# Shaping a minibinder against an ECF sigma factor

A tryptophan near the target's C-terminus offers a broad, nonpolar ring for a binder to rest against. It belongs to an ECF-subfamily RNA polymerase sigma-70 factor from Cytophagales. All structures and binding effects described here come from computation, not experiment.

Target sequence: MGANRFKEDERQWLEDLVRGETASFTALYYRYGPRLHAHLLRMVKSEEEAREILQEVFLKIWEHRDRIDPDRPFGAYLYRIAENRVYDYFRKIAREKRMADHFLSNSVPFHTDPESDLQYRDSIQHLERAIQQLPPVRQKVYLLCKMEGKSYEEIAALLGISTATINDHIVKANRFIKGYLARYSDIVLSWLVYFWL

Starting 78-residue minibinder: MRRSRRDRLDRFDGGELLDMTHRELRLFFRRNGISPYSFLLFSIYRDIIEEAFPGASREEKARFLRRLLEEIFREEGR

Backbone model:
């Protein structure tokens, strides 16, 4: 009875998931999520990457919920999806490692690849756009501090605001610009390959 | 006019680039005629490497920064 109730509950959740019930999706996540996360963490050895793959797996389950067969082993299906994501992750890293090794050789200039030149120029344009999106006072504070090297006290005297306000502007500007570049710059993707090689 | 990469790069390995303060880095780029935006880009990517990729070795970070510096000097020398 207990083993059959366990399977009956999961079958019911899968039937409800096929019909689009979010509560059943949540129940499946709580049943399988912790174990799958531990499995992923053993394979990729990165907490952040394990979490990202876990999220991708469950997003795929939700997006394709209408094709799930409640009578087939859901755990095995879930783990197969997850392991395929891990394999694709390592295959991508291995390909990018071979490319990064080419650029790390003592004798080869970085910029012999025309695509490298485009990535750098694109990154400069993204930086300019990010700075232009800052509120006017924050932009001025950021440029005075980071480009001109003025102290908070010098900026305070120039703009008539406190050094605490200047620090708040710098913290928020740094966060915004870093997030902007991380999202829109191909150089950040090259660094991911470089770090995991 | 061609700028000498050897004169600008021989003084620094990537480890020195990791250890330079923001002020030292700004003055280094200014002395070499590098645009303020290229300096900011380099400085921000150094911060991203330090903050977002703690698992990378110091040697790996240094090699990438040296590569980025070489690209900046190439672009500014043309």
């Amino acid at each position: 009875m207990g083993a059959n109730r366990f399977k009956e509950d999961e079958r019911q959740w899968l039937e409800d998931l096929v019909r689009g019930e979010t509560a059943s999706f949540t129940a499946l996540y709580y049943r399988y999520g912790p174990r799958l996360h531990a499995h992923l963490l053993r394979m990729v050895k990165s907490e952040e990457e394990a979490r990202e793959i876990l999220q991708e797996v469950f997003l795929k389950i939700w997006e394709h919920r209408d094709r799930i067969d409640p009578d087939r082993p859901f755990g095995a299906y879930l783990y197969r999806i997850a392991e395929n994501r891990v394999y694709d992750y390592f295959r991508k890293i291995a390909r990018e490692k071979r490319m990064a090794d080419h650029f790390l050789s003592n004798s080869v200039p970085f910029h012999t690849d025309p695509e490298s030149d485009l990535q750098y120029r694109d990154s400069i344009q993204h930086l300019e756009r990010a700075i232009q999106q800052l509120p006017p006072v924050r932009q001025k504070v950021y440029l005075l501090c980071k480009m001109e090297g003025k102290s908070y006290e010098e900026i305070a005297a120039l703009l008539g605001i406190s050094t605490a306000t200047i620090n708040d502007h710098i913290v928020k500007a740094n966060r915004f610009i870093k997030g902007y570049l991380a999202r829109y710059s191909d150089i950040v993707l090259s660094w991911l390959v470089y770090f995991w090689l | 006019m061609r700028r000498s990469r050897r004169d600008r790069l021989d003084r620094f390995d990537g480890g020195e680039l990791l250890d330079m303060t923001h002020r030292e880095l700004r003055l280094f780029f200014r002395r070499n005629g590098i645009s303020p935006y290229s300096f900011l880009l380099f400085s921000i990517y150094r911060d991203i490497i330090e903050e977002a990729f703690p698992g990378a070795s110091r040697e790996e970070k240094a090699r990438f920064l040296r590569r980025l510096l070489e690209e900046i000097f190439r672009e500014e020398g043309r």

Initially, binder helix 4 lies across target Tyr120, Ile124, Met147 and Leu181, while helix 5 also meets Tyr120. Both reach that tryptophan, Trp191. Each variant is made from the running best, and its changes, always in the binder, carry forward only if predicted binding is stronger.

## Variant 1

Problem: What do H22W, Y45L and E75R do together?

Solution: Predicted binding stays about the same. Binder Trp22 loses a hydrogen bond to target Lys146's backbone, and Leu45 loses those to target Ser123 and Ser185, only grazing Val188 and Trp191. In the shifted pose, position 75's salt bridge moves from target Arg121 to Asp117, perhaps compensating.

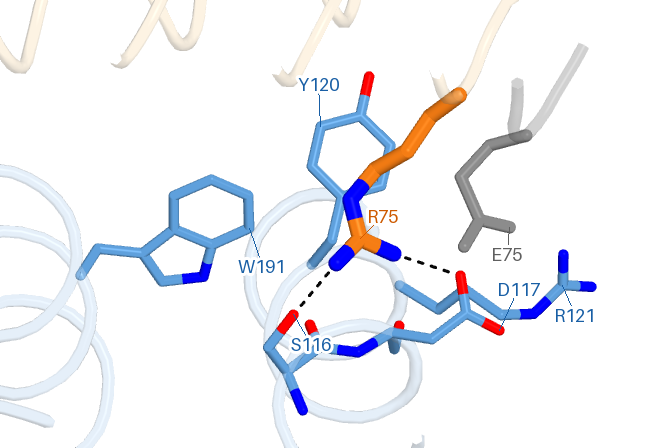
E75R (old side chain gray, new orange) with target Ser116, Asp117, Tyr120 and Arg121 (blue). Dashes in these pictures mark polar contacts in a single prediction; the text goes by what most predictions agree on, which may be fewer bonds.

## Variant 2

Problem: Does R5Y, in helix 1, matter?

Solution: Expected binding hardly moves. Neither arginine nor tyrosine touches the target steadily here, which probably explains the indifference.

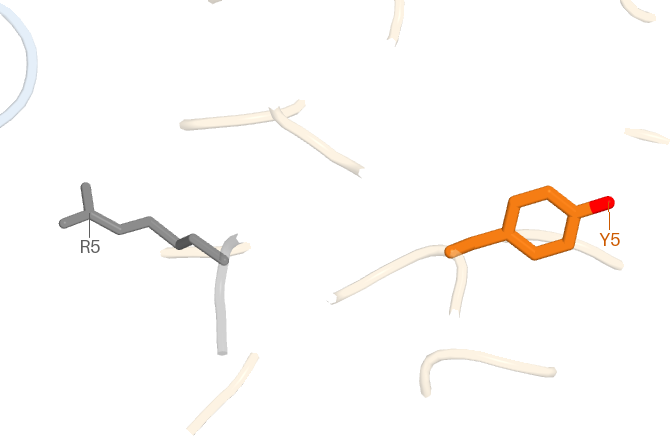
R5Y, with no target residue close enough to draw.

## Variant 3

Problem: How does I44M fare with I72D?

Solution: Predicted binding is weaker, and no reliable pose emerges. The binder's isoleucines lay against target Leu181 and Tyr120, respectively. Burying aspartate's charge may be costly, though the more flexible methionine could also contribute.

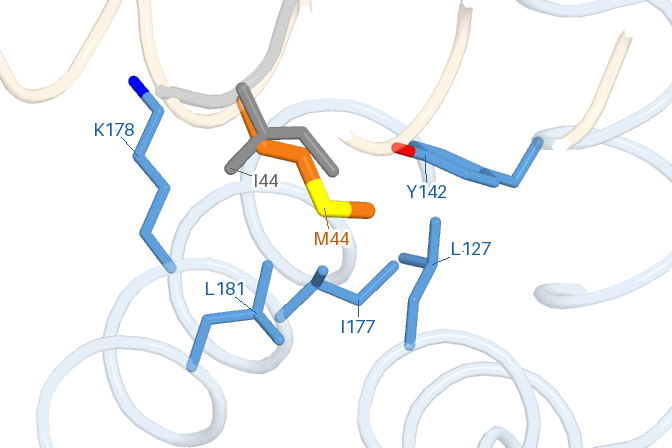
I44M, overlaid on the earlier pose, near target Ile177, Lys178 and Leu181.

## Variant 4

Problem: What follows from R30E and F39W?

Solution: The variant is expected to bind about as well. Binder position 30 has no steady partner with either charge, and either ring at 39 merely brushes target Lys146. The pose shifts, trading contacts elsewhere.

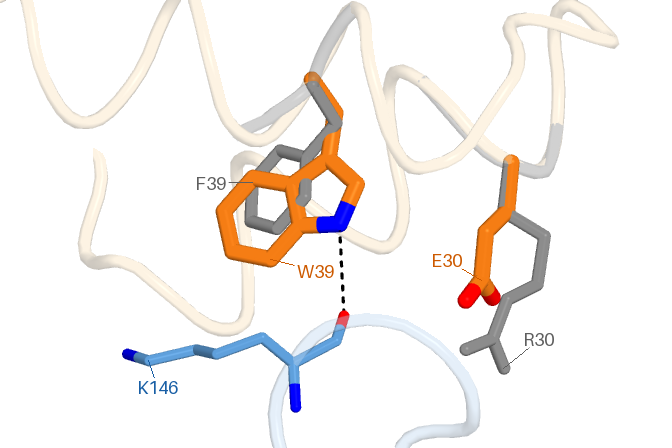
F39W and R30E, with target Lys146.

## Variant 5

Problem: What about P36V with E71T?

Solution: Predicted binding holds level, although the pose shifts. Binder Val36 takes over proline's contact with target Met147. Binder Thr71 stays against target Tyr120 and removes a negative charge near Asp117, without net benefit.

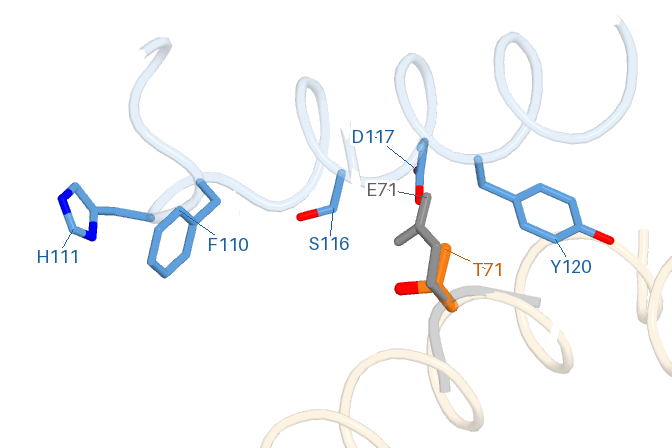
E71T beside target Ser116, Asp117 and Tyr120.

## Variant 6

Problem: How does Y37K, in helix 4, compare?

Solution: There is little difference in predicted binding. The tyrosine covered target Ile124, Leu127, Glu128, Ile131 and Met147. In a shifted pose, lysine retains Ile124 and Glu128, and its salt bridge to the latter may offset the lost packing.

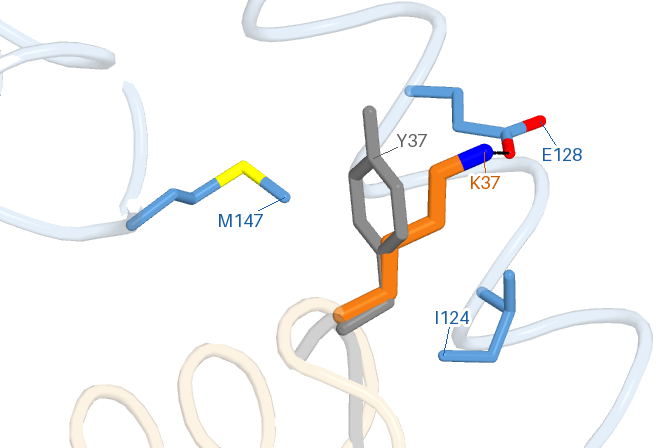
Y37K with target Ile124, Glu128 and Met147.

## Variant 7

Problem: What happens with Y45E and E60Q?

Solution: Predicted binding is stronger, and both changes join the running best. Binder Glu45 retains tyrosine's contacts with target Ser185 and Ile187 but loses Ser123 and Leu181, while position 60 still only skims the target.

The pose shifts, and binder Glu16, Arg23 and Arg26 gain salt bridges to target Arg95, Glu52 and Glu48, respectively. These may explain the gain, which cannot be assigned to either change alone.

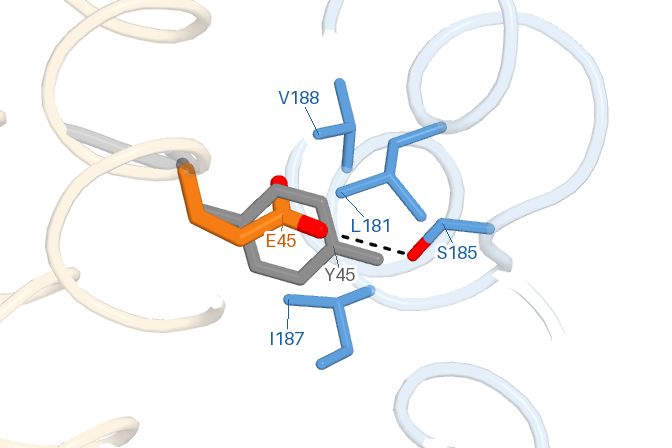
Y45E among target Leu181, Ser185, Ile187 and Val188.

## Variant 8

Problem: What is the effect of F53W and E75W?

Solution: Expected binding is much as before. Binder loop position 53 loses its contact with target Leu192. Binder Trp75 stays against target Asp117 and Tyr120, shedding both repulsion from Asp117 and a salt bridge to Arg121, effects that may cancel.

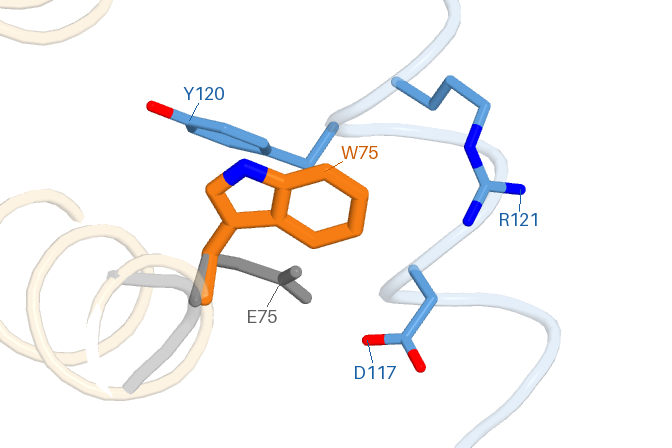
E75W beside target Asp117, Tyr120 and Arg121.

## Variant 9

Problem: Does H22E, in helix 3, make a difference?

Solution: Predicted binding remains similar. Glutamate adds a salt bridge to target Lys146, which histidine simply touched. However, the pose shifts and the bridges gained in variant 7 disappear, plausibly erasing any benefit.

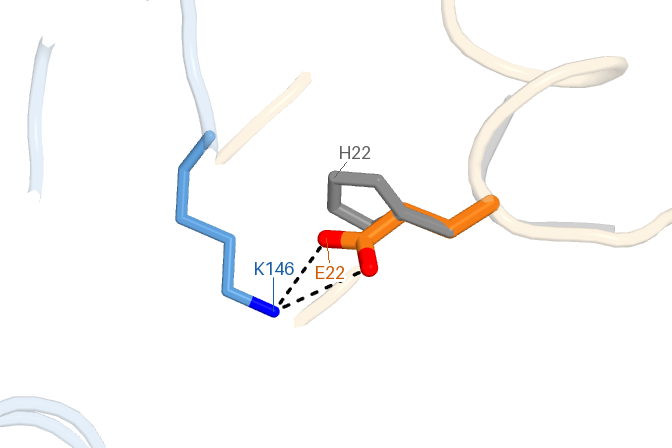
H22E next to target Lys146.

## Variant 10

Problem: How do F28A, Y37P and F73D fare?

Solution: This is expected to be a far weaker binder, with no dependable pose. Binder Phe28 had covered target Met99 and Ala100, Tyr37 the patch around target Leu127, and Phe73 target Phe103 and Leu104. Losing these rings probably strips away nonpolar packing, and proline may also distort helix 4.

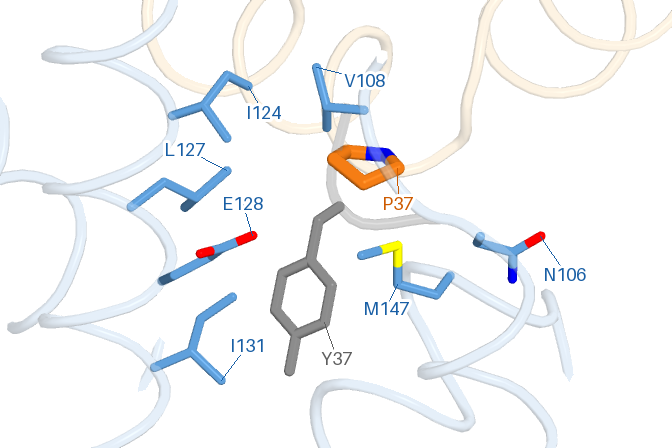
Y37P with target Leu127, Glu128, Ile131 and Met147.

## Variant 11

Problem: What comes of L9M, D47I and E76G?

Solution: Predicted binding is much weaker, and the binder's placement becomes uncertain. Contacts do not explain this: binder Leu9 had no steady partner, while Asp47 and Glu76 only grazed target Lys178 and Tyr120. Glycine might destabilize helix 5.

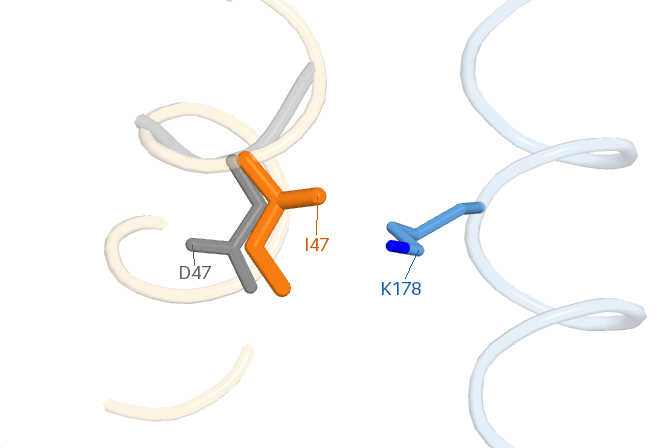
D47I, overlaid on the earlier pose, near target Lys178.

## Variant 12

Problem: What does A52M do in helix 4?

Solution: It leaves expected binding essentially unchanged. Despite its longer reach, methionine finds no lasting target contact, just like alanine.

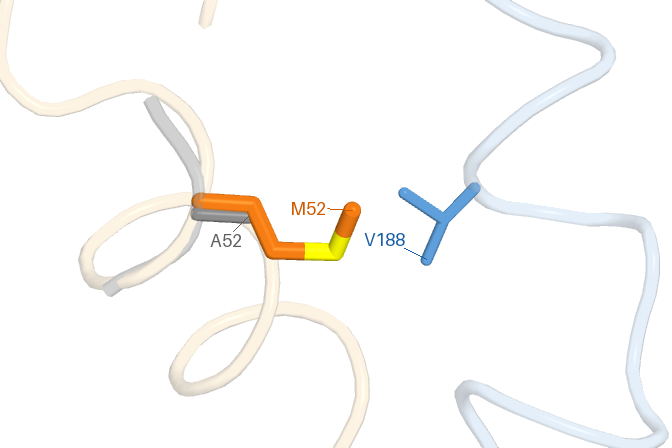
A52M with target Val188.

## Variant 13

Problem: How does R30F combine with E70Q?

Solution: Predicted binding comes out about even. As the pose shifts, binder position 30 exchanges a salt bridge with target Glu48 for packing against Met43, Glu83 and Val86. Binder position 70 leaves target Phe103, and variant 7's bridges vanish, so gains and losses may balance.

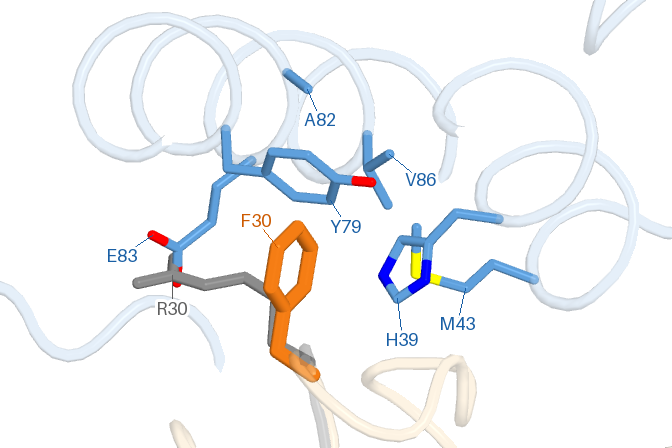
R30F among target His39, Met43, Glu83 and Val86.

## Variant 14

Problem: What results from F64M and R78F?

Solution: A far weaker binder is expected, without a trustworthy pose. Binder Phe64 had rested on target Ile187 and Trp191, and binder Arg78 on target Leu104. Methionine may match tryptophan's flat face less well than a ring does, but neither change is tested alone.

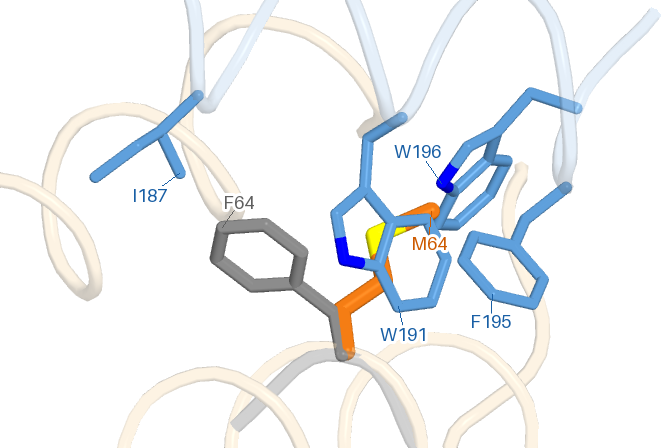
F64M, overlaid on the earlier pose, near target Ile187, Trp191 and Phe195.

## Variant 15

Problem: What do R67Q, E71I and E75A do in helix 5?

Solution: This is expected to be a stronger binder and becomes the running best. Binder Ile71 and Ala75 stay against target Tyr120, although the salt bridge to Arg121 goes. Binder position 67 loses only glancing contacts, and Glu76 gains a hydrogen bond to target Tyr120.

Removing both glutamates plausibly eases repulsion from target Asp117. Earlier variants removing just one showed no gain, and no single change can be credited here.

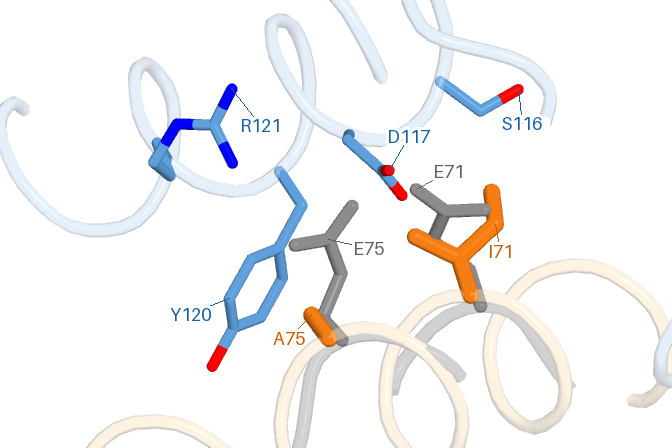
E71I and E75A with target Ser116, Asp117, Tyr120 and Arg121.

## Variant 16

Problem: How do E24I, F64L and F73Y compare?

Solution: Predicted binding weakens sharply, leaving no convincing pose. Binder Glu24 had formed a salt bridge with target Lys92, which isoleucine cannot do. Binder Phe64 had touched target Ile187 and Trp191, and binder Phe73 target Ala100. The lost charge, lost ring or added hydroxyl could each be responsible.

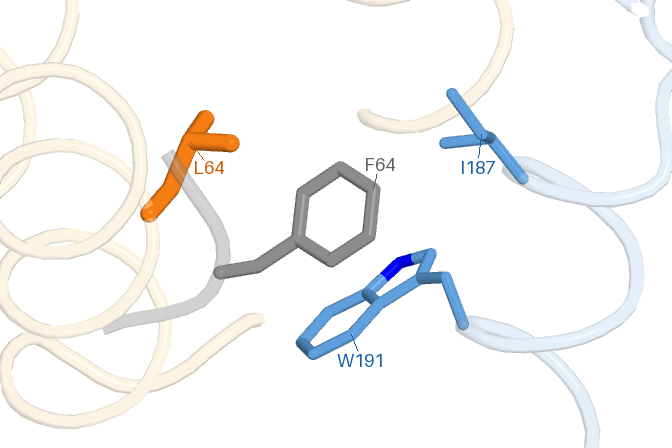
F64L, overlaid on the earlier pose, near target Ile187 and Trp191.

## Variant 17

Problem: What does E45L do in helix 4?

Solution: Predicted binding is stronger, and the change is kept. Leucine gives up glutamate's hydrogen bond to target Ser185 and settles against Ile187 and Trp191, whose nonpolar surfaces probably suit it better. In variant 1, alongside different changes, leucine scarcely reached the target and there was no gain, so its value seems to depend on the surrounding design and pose.

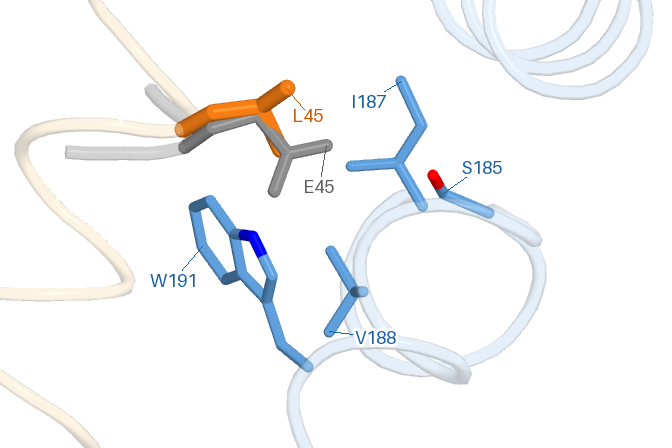
E45L among target Ser185, Ile187, Val188 and Trp191.

## What this target wants

The best design carries Y45L (by way of glutamate), E60Q, R67Q, E71I and E75A. Its predicted binding is far stronger than the starting design's, and its interface is modelled with confidence.

Final sequence: MRRSRRDRLDRFDGGELLDMTHRELRLFFRRNGISPYSFLLFSILRDIIEEAFPGASREQKARFLRQLLEIIFRAEGR

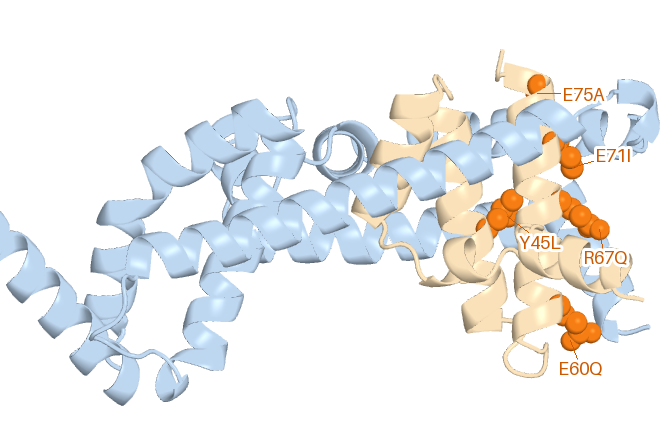
The final complex, with the target pale blue, the binder pale orange and side chains that differ from the start as orange spheres.

The predictions favor a broad nonpolar face. Binder Leu45, Ile49, Phe53 and Phe64 gather around target Trp191, while binder Leu41, Ile71, Ile72 and Ala75 meet target Tyr120. Binder Ile44 lies against target Leu181, and the binder's Phe28 and Phe73 rings cover the target helix around Ala100. Complementary charges accompany this packing: binder Arg23, Arg26 and Arg30 pair with target Glu48, and binder Glu16 and Glu24 with target Arg95 and Lys92.

The predictions also favor uncharged residues at both binder positions 71 and 75, near target Asp117. They argue against replacing the binder's phenylalanines at 28, 64 and 73, placing an acid at 72, or adding proline or glycine to its contact helices, although each of these lessons rests on changes made in combination.